Interviewer: Which surface of the target does this antibody Fv cover?

Designer: A largely helical patch, with adjoining loops, on an ArsR-type helix-turn-helix protein from Nitrososphaerota. Hydrophobic side chains lie beside lysines and arginines. Every structure and binding effect we discuss is a computational prediction, not a measurement.

Interviewer: The target sequence is: MIPEQKIAELSNIFNALGNETRLKILLIASQNDRPLHIKAYARLLKKRYSAVYRHISILHRAGLVTIYEVGRSRVVALRKGLDIGTLIRALASVGIITDE

The starting binder, our first parent, is: VH: EVKLEESGGGLVQPGGSMKLSCVASGFTFSDYEMNWVRQSPEKGLEWVAEIMAKIDGGGTHYAESVKGRFTISRDDSKSSVYLQMNNLRPEDTGIYYCTRSDNHDMDYWGQGTLVTVSA VL: DIVLTQSPASLAVSLGQRATISCRASESVELAGLIALNWFQQKPGQPPKLLIYSASTLASGVPARFSGSGSGTDFSLNIHPMEEDDIAMYFCQQDLLLPLTFGGGTKLEIK

The predicted pose of the binder on its target:
Amino acid sequence: MIPEQKIAELSNIFNALGNETRLKILLIASQNDRPLHIKAYARLLKKRYSAVYRHISILHRAGLVTIYEVGRSRVVALRKGLDIGTLIRALASVGIITDE
Amino acid sequence: EVKLEESGGGLVQPGGSMKLSCVASGFTFSDYEMNWVRQSPEKGLEWVAEIMAKIDGGGTHYAESVKGRFTISRDDSKSSVYLQMNNLRPEDTGIYYCTRSDNHDMDYWGQGTLVTVSA
Amino acid sequence: DIVLTQSPASLAVSLGQRATISCRASESVELAGLIALNWFQQKPGQPPKLLIYSASTLASGVPARFSGSGSGTDFSLNIHPMEEDDIAMYFCQQDLLLPLTFGGGTKLEIK
């Protein structure tokens, strides 16, 4: 049985995941050895800084990333223990997406 | 036609100050990040400073070698970006370019203005 | 800082032949299949001009004889066929991390 509070949490998480740019941000975060400045995400994605900042804020509110201040810059890392690869494999194992 | 024109370079003694200007035309200046990049025989191309568009927060960042001495600023009403350079050193000698960034790629550069810091 | 090492420092190529310029980054400039590596051309007496961004995407107005390839830390700029108009300095540049850094440049000449 899924508690009612857990359903609300799942809804917030799936809403945060339901965007191509936010999925790319999570993939970038999963593959770096250190937290990257928000501007680095914007450069990689070739998107305006303010747009990327809003996407990161949505991911942060959903608990999927952590934002740290280092000097005058903000850096982003995956939530500790989050494994994006496992999430993708779970979707493939239930037949929602292909494993290719 | 996108144009960027730097001015304000010249000869200056170590410890001196100088202010560079860059006037832009042919695009909506306020929408774009602007950078200063310098070029010398010794160090090649070297990024100096950036200033983001106001819609992106207007933030500034500097190369470590110039932090605390140089200040980038912009005046969107004059379509201009500036570089105030204080406490100049011989290693600051070079051609200074202003650049426009379109989604972070430096797609247009000015002709440059020469700064010579002579001991 | 991400150091970019170009090779060779100087290259002479006959008209119509292939010129290949290499750039190696001291750490990866690729994440999630996205690459923060650009190429610039600088002709004598002119400022640099953007040729290629994201390793392989040609900037507007750049002829198809220019191409870029590579991944991770190793990248190449190819010019084929070589034309007289291509005599210039070529620089790679990374825009993943501040400070933004450039390679030392490669001088390309006609043999």
């Amino acid at each position: 049985m899924i508690p009612e509070q857990k359903i609300a949490e799942l809804s917030n998480i799936f809403n945060a995941l339901g965007n191509e740019t936010r999925l790319k941000i999570l993939l970038i975060a999963s593959q770096n050895d250190r937290p990257l400045h928000i501007k680095a995400y914007a450069r990689l994605l070739k998107k305006r800084y303010s747009a990327v900042y809003r996407h990161i804020s949505i991911l942060h509110r959903a608990g999927l990333v952590t934002i740290y201040e280092v000097g005058r810059s903000r850096v982003v890392a995956l939530r500790k223990g989050l494994d994006i690869g496992t999430l993708i494999r779970a979707l493939a194992s239930v037949g929602i997406i292909t494993d290719e | 036609e996108v144009k960027l024109e730097e001015s304000g370079g010249g000869l200056v003694q170590p410890g001196g100050s100088m202010k560079l200007s860059c006037v832009a035309s042919g695009f909506t200046f306020s929408d774009y990040e602007m950078n200063w990049v310098r070029q010398s025989p010794e160090k090649g191309l070297e990024w100096v400073a950036e200033i983001m568009a106001k819609i992106d927060g207007g933030g500034t960042h500097y190369a470590e070698s110039v932090k605390g001495r140089f200040t980038i600023s912009r005046d969107d009403s004059k379509s201009s970006v500036y570089l105030q350079m204080n406490n100049l050193r011989p290693e600051d000698t070079g051609i200074y370019y202003c650049t426009r960034s379109d989604n972070h790629d430096m797609d247009y550069w000015g002709q440059g203005t020469l700064v010579t810091v002579s001991a | 800082d991400i150091v970019l090492t170009q090779s060779p420092a100087s290259l002479a190529v006959s008209l119509g032949q292939r010129a290949t310029i290499s750039c190696r980054a001291s750490e990866s400039v690729e994440l999630a299949g996205l690459i923060a590596l650009n190429w610039f051309q600088q002709k004598p007496g002119q400022p640099p001009k953007l040729l290629i961004y994201s390793a392989s995407t040609l900037a507007s107005g750049v002829p198809a004889r220019f191409s870029g390839s590579g991944s991770g830390t190793d990248f190449s700029l190819n010019i084929h066929p070589m034309e007289e108009d291509d005599i210039a300095m070529y620089f790679c540049q990374q825009d993943l991390l501040l400070p933004l850094t450039f390679g030392g440049g490669t001088k390309l000449e006609i043999k």

Numbering runs sequentially along each chain. HC and LC mark the binder's heavy and light chains; unmarked residues are the target's. How would HC Asp56Asn, LC Leu34Ile and LC Leu98Tyr change engagement?

Designer: Predicted engagement weakens greatly, and no reliable pose emerges. In the parent, HC Asp56 in CDR-H2 forms a salt bridge with Arg48 and hydrogen-bonds to Ser50. LC Leu34 packs against Ile28, Leu44 and Leu45, and LC Leu98 against Arg43. Losing the charge may hurt, but the replacements can't be separated.

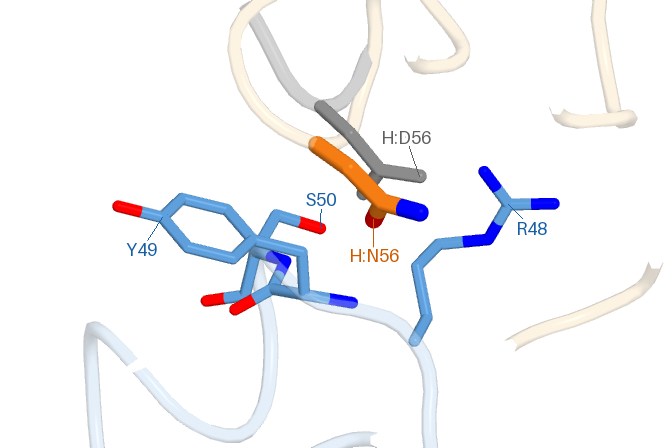
HC Asp56Asn overlaid on the parent's pose near Arg48, Tyr49 and Ser50, with old side chains gray, new ones orange and target residues blue. Only one of the repeated predictions is pictured each time, with dashes for its possible hydrogen bonds; the text goes by what most predictions agree on, which may be fewer bonds.

Interviewer: Would the variant with LC Ala36Glu and LC Ser54Tyr bind less well than the parent?

Designer: Yes, far less well in the prediction, with no dependable placement. These small residues, in CDR-L1 and CDR-L2, only graze Leu44 and Lys46 respectively. Larger ones may not fit.

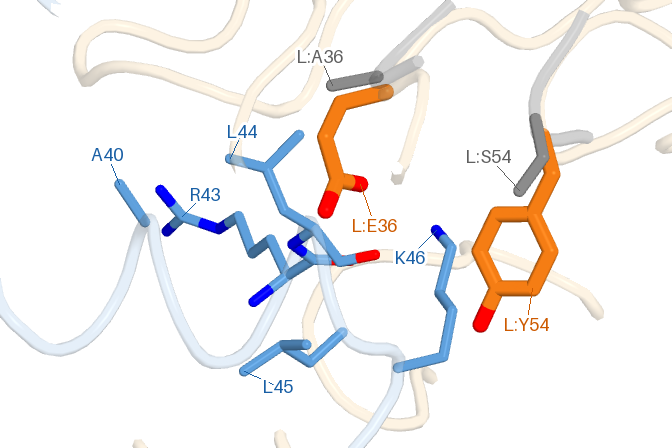
LC Ala36Glu and LC Ser54Tyr overlaid on the parent's pose near Arg43, Leu44 and Lys46.

Interviewer: Could you help me understand how HC Ile55Glu with LC Leu100Ile affects recognition?

Designer: Predicted recognition suffers badly, and the pose becomes uncertain. HC Ile55 in CDR-H2 rests on Arg48, while LC Leu100 in CDR-L3 skims Arg43. Glutamate beside arginine seems reasonable, so these contacts don't explain the result.

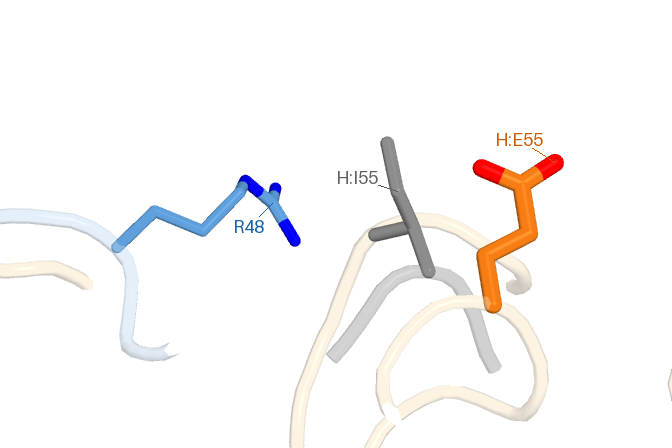
HC Ile55Glu overlaid on the parent's pose beside Arg48.

Interviewer: Tell me whether the variant with LC Asn38Val and LC Leu96Ala gains or loses affinity.

Designer: It loses much of its predicted affinity and has no convincing pose. LC Asn38 hardly reaches Lys46, whereas LC Leu96 packs against Leu44. Alanine would shrink that hydrophobic contact, though valine could also be responsible.

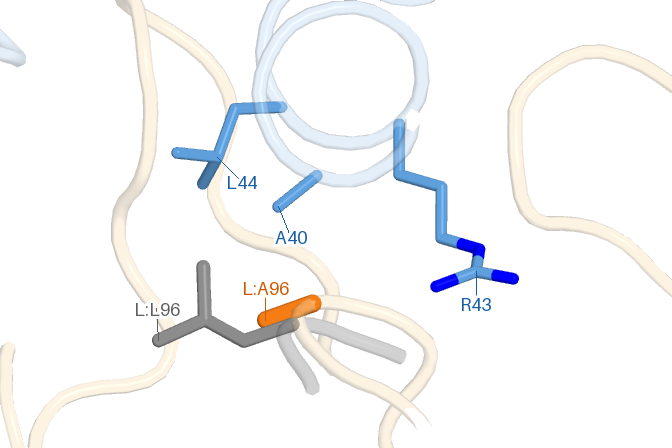
LC Leu96Ala overlaid on the parent's pose near Ala40, Arg43 and Leu44.

Interviewer: What do LC Leu34Phe and LC Asn38Lys do to engagement?

Designer: They weaken it sharply in the model, leaving the placement unresolved. Phenylalanine may crowd the Ile28, Leu44 and Leu45 patch that leucine occupies, and lysine brings positive charge near Lys46. The starting design remains the parent.

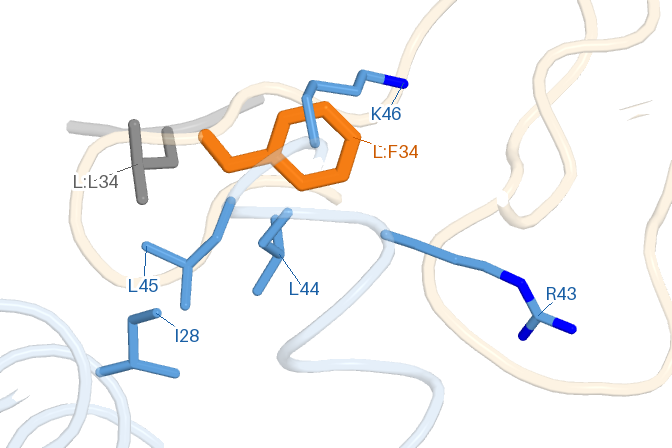
LC Leu34Phe overlaid on the parent's pose near Ile28, Leu44 and Leu45.

Interviewer: Would a variant combining HC Ile55Glu, LC Leu31Ile and LC Asp95Thr bind less well?

Designer: No, it is predicted to bind better, and becomes the parent. HC Glu55 keeps the packing on Arg48 and adds a salt bridge. LC Ile31 in CDR-L1 retains Ile28, Asn32 and Leu44 but leaves Gln31. LC Thr95 in CDR-L3 gives up a salt bridge to Lys46 and only brushes Arg43. Elsewhere, HC His104 loses Lys39 and LC Leu34 loses Leu45. The new charge pair may help, but that glutamate also appeared in a much poorer variant, so credit belongs to the combination.

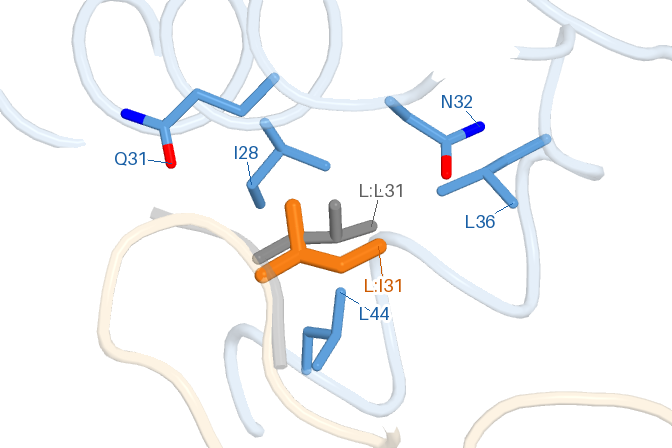
LC Leu31Ile with Ile28, Gln31, Asn32 and Leu44.

Interviewer: How is recognition affected by LC Ile31Leu with LC Leu97Ser?

Designer: It suffers in the prediction. LC Leu31 regains Gln31, while LC position 97 trades glancing contacts with Arg34 and Leu36 for one with Arg43. Those small shifts offer no clear explanation.

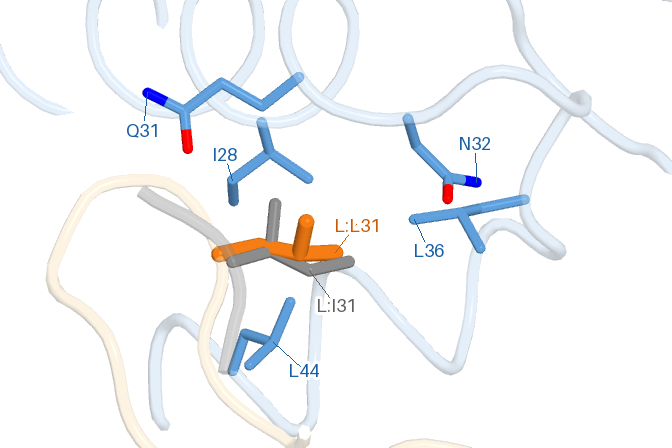
LC Ile31Leu with Ile28, Gln31, Asn32 and Leu44.

Interviewer: Does affinity rise or fall with HC Asp105Lys and LC Ile35Val?

Designer: Computed affinity falls steeply, and no pose is trustworthy. HC Asp105 in CDR-H3 pairs with Lys46, so lysine would turn attraction into repulsion. That is the likelier cause, since LC Ile35 has no consistent target contact.

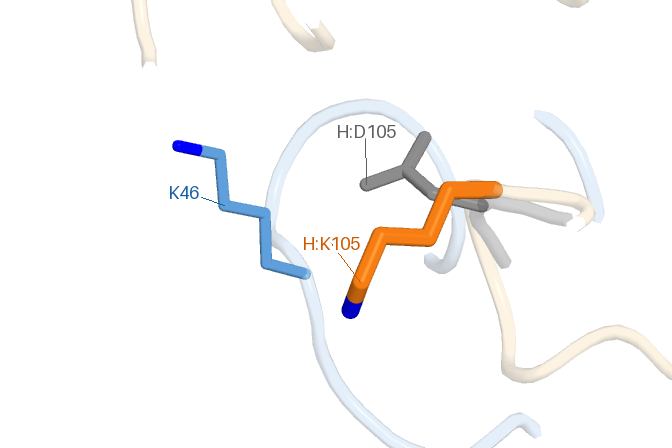
HC Asp105Lys beside Lys46.

Interviewer: How would LC Ala32Phe and LC Ala36Gly alter engagement?

Designer: Modelled engagement is much weaker, without a reliable pose. LC Ala32 nestles against Leu27 and Ile28 while its backbone hydrogen-bonds to Gln31, and a ring could push that arrangement apart. Glycine removes a methyl group near Leu44 and might loosen the loop.

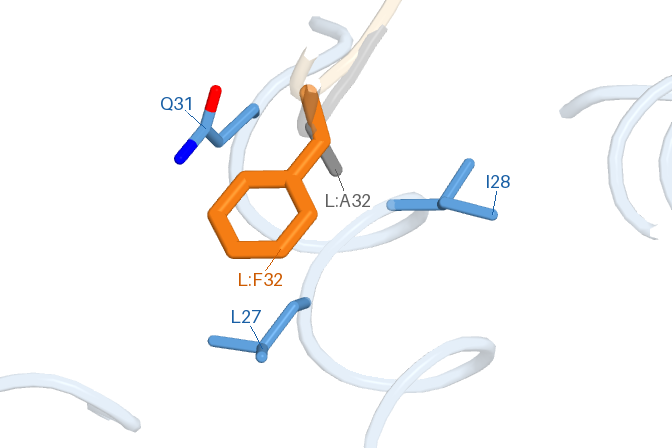
LC Ala32Phe with Leu27, Ile28 and Gln31.

Interviewer: Would the LC Ile31Val and LC Leu96Ile variant bind less well than the parent?

Designer: Yes, less well, by prediction. LC Val31 keeps isoleucine's partners and adds Gln31, and LC Ile96 still meets Leu44. With those contacts preserved, the cause is unclear; side-chain shape may matter.

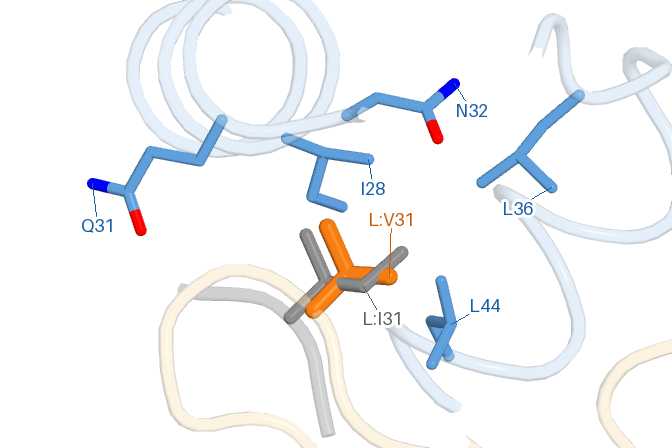
LC Ile31Val with Ile28, Gln31, Asn32 and Leu44.

Interviewer: Help me understand recognition with HC Asp56Glu and HC Asp105Glu.

Designer: Predicted recognition deteriorates severely, with no settled placement. Both charges survive, but each side chain lengthens. The aspartates may have just the reach needed, HC Asp56 for Arg48 and Ser50, and HC Asp105 for Lys46.

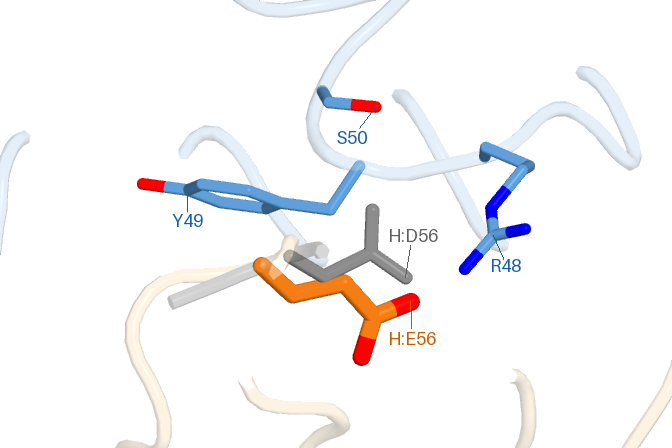
HC Asp56Glu overlaid on the parent's pose near Arg48, Tyr49 and Ser50.

Interviewer: Is affinity gained or lost with HC Asp56Thr and LC Leu96Ile?

Designer: Much is lost in the prediction, along with any dependable pose. Threonine can hydrogen-bond but cannot replace the salt bridge to Arg48. LC Ile96, beside Leu44, earlier accompanied a milder decline, which casts suspicion on threonine.

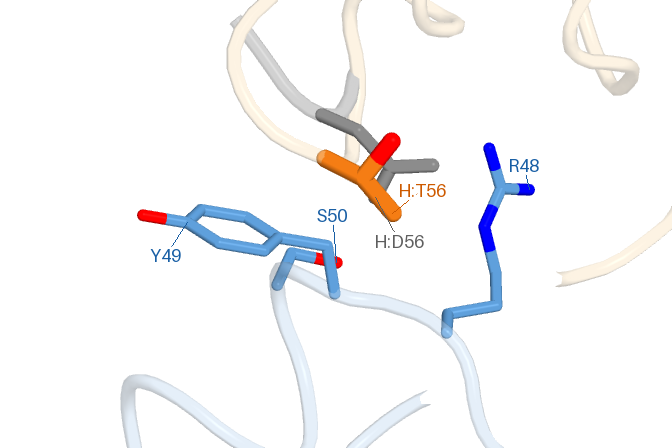
HC Asp56Thr overlaid on the parent's pose near Arg48, Tyr49 and Ser50.

Interviewer: How would LC Pro99Ser and LC Leu100Ile change engagement?

Designer: They strengthen predicted engagement, and this variant becomes the parent. LC position 99 has no stable target contact before or after, but LC Ile100 packs against Arg43, which leucine only skimmed. The backbones of LC Thr95 and LC Leu97 now hydrogen-bond to Arg43, while LC Leu98 stops packing on it. HC Asp56 gains a hydrogen bond to Tyr49's backbone. Removing proline may let CDR-L3 settle around the arginine. The isoleucine earlier belonged to a much poorer variant, so context appears to matter.

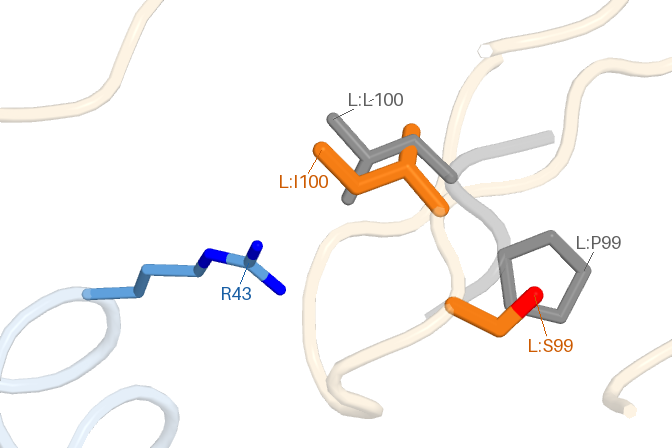
LC Leu100Ile and LC Pro99Ser near Arg43.

Interviewer: Would HC Asp105Trp, LC Thr95Gln and LC Ile100Asp make it bind less well?

Designer: Yes, far less well in the model. Tryptophan packs against Lys46 but forfeits the salt bridge. LC Gln95 adds packing on Arg43, and LC Asp100 swaps packing for a salt bridge there. LC Leu96 loses Leu44, and HC Asp56 its bond to Tyr49's backbone. The gains at Arg43 apparently don't compensate.

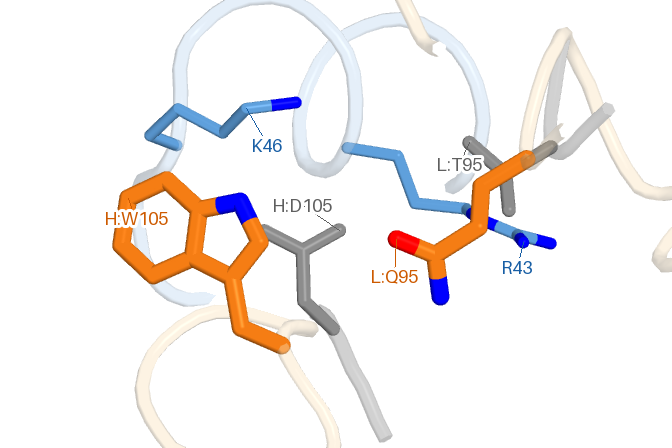
LC Thr95Gln and HC Asp105Trp with Arg43 and Lys46.

Interviewer: What happens to recognition with HC Asp56Pro and LC Ile100Leu?

Designer: It is predicted to suffer. Proline abandons the salt bridge to Arg48 and the hydrogen bonds to Tyr49 and Ser50, merely grazing Ser50. HC Glu55 now packs against Ser50, but HC His104 loses its bond to Ala42's backbone. LC Leu100 still packs on Arg43, making proline the likelier cause.

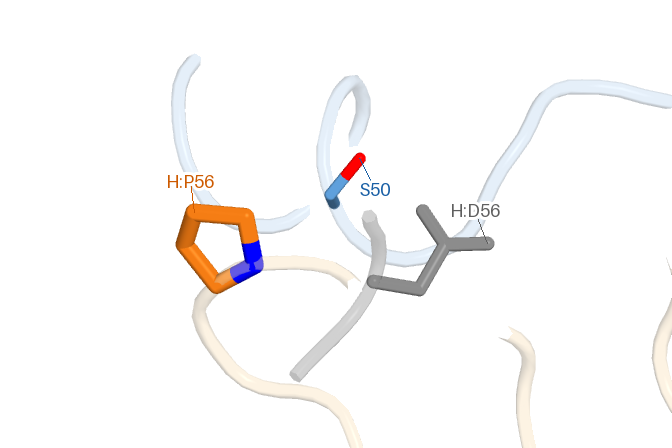
HC Asp56Pro beside Ser50, with the parent overlaid on the variant's pose.

Interviewer: Tell me which way affinity goes with LC Leu34Ser and LC Ile100Thr.

Designer: Predicted affinity drops greatly. Serine keeps Leu44 but loses Ile28, and threonine scarcely reaches Arg43. HC Asp56 loses its bond to Tyr49's backbone, and HC His104 loses Ala42's backbone and Lys46. Smaller polar side chains probably remove hydrophobic support for the wider interface.

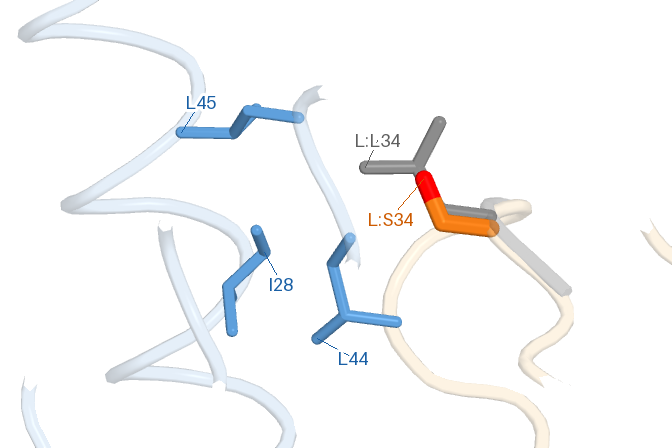
LC Leu34Ser with Ile28, Leu44 and Leu45.

Interviewer: How does engagement respond to LC Ala36Gly and LC Ile100Leu?

Designer: It is essentially unchanged in the prediction, so the parent stays. Glycine still grazes Leu44 and leucine packs on Arg43, although HC Asp56 loses its bond to Tyr49's backbone. This tolerance suggests that their earlier companions, LC Phe32 and HC Pro56, caused those declines.

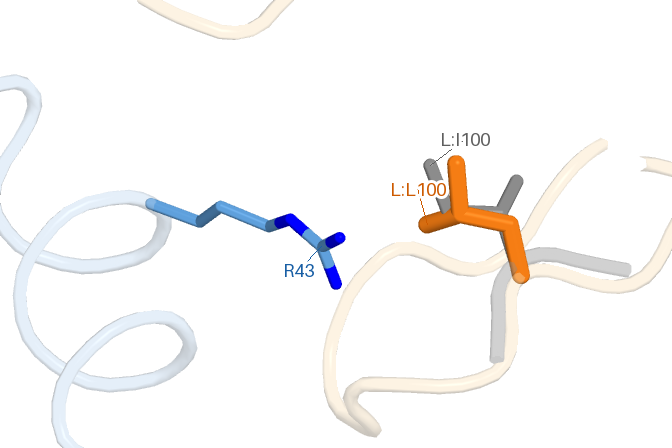
LC Ile100Leu beside Arg43.

Interviewer: Would the variant with HC Asn103Asp and LC Ile31Leu bind less well?

Designer: No, it is expected to bind about as well, and isn't carried forward. HC Asp103 in CDR-H3 packs on Lys46 as asparagine does, without forming a salt bridge. LC Leu31 adds Gln31 and Leu44 to this parent's Ile28 and Asn32 contacts, while HC Asp56's bond to Tyr49's backbone disappears. Leucine looks acceptable here, hinting that LC Ser97 explains their earlier joint decline.

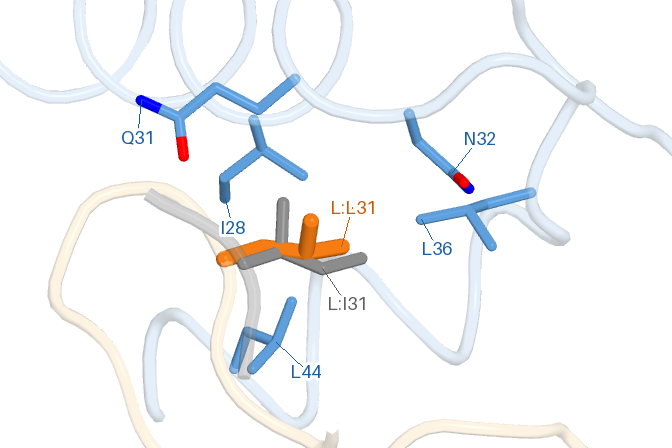
LC Ile31Leu with Ile28, Gln31, Asn32 and Leu44.

Interviewer: Which design is best overall?

Designer: The parent carrying HC Ile55Glu and LC Leu31Ile, Asp95Thr, Pro99Ser and Leu100Ile. It is predicted to bind far better than the start, with moderate confidence in its interface.

Its sequence is: VH: EVKLEESGGGLVQPGGSMKLSCVASGFTFSDYEMNWVRQSPEKGLEWVAEIMAKEDGGGTHYAESVKGRFTISRDDSKSSVYLQMNNLRPEDTGIYYCTRSDNHDMDYWGQGTLVTVSA VL: DIVLTQSPASLAVSLGQRATISCRASESVEIAGLIALNWFQQKPGQPPKLLIYSASTLASGVPARFSGSGSGTDFSLNIHPMEEDDIAMYFCQQTLLLSITFGGGTKLEIK

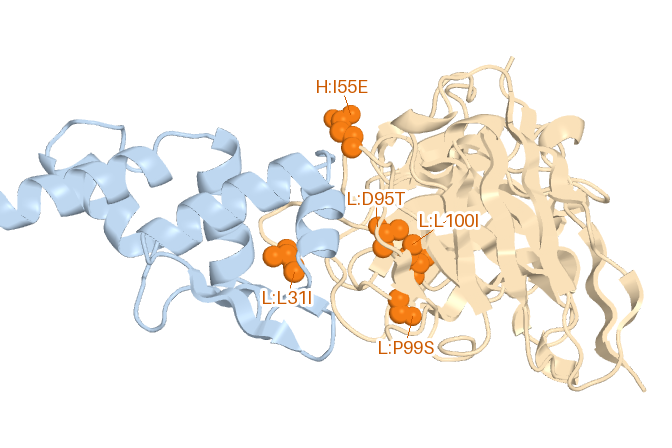
The final complex, with the target pale blue, the binder pale orange and side chains that differ from the start as orange spheres.

Interviewer: What does this target want from a binder?

Designer: The predictions favor heavy-chain acids facing its basic residues: HC Glu55 and HC Asp56 at Arg48, and HC Asp105 at Lys46. Every variant replacing either aspartate fares worse, though always alongside other changes. HC Glu33 and HC Glu50, never varied, pair with Lys39, the latter also with Arg43.

On the light chain, they favor aliphatic side chains against the patch around Ile28 and Leu44: isoleucine or leucine at LC 31, small LC Ala32, and leucines at LC 34 and 96. Around Arg43, they favor CDR-L3 backbone hydrogen bonds, seen with LC Thr95 and LC Ser99 present, and isoleucine or leucine at LC 100.

They argue against positive charge near Lys46, bulky rings at LC 32 or 34, and small polar residues at LC 34 or 100. Since replacements come in groups, these preferences are inferences, and extra contacts alone don't guarantee better predicted binding.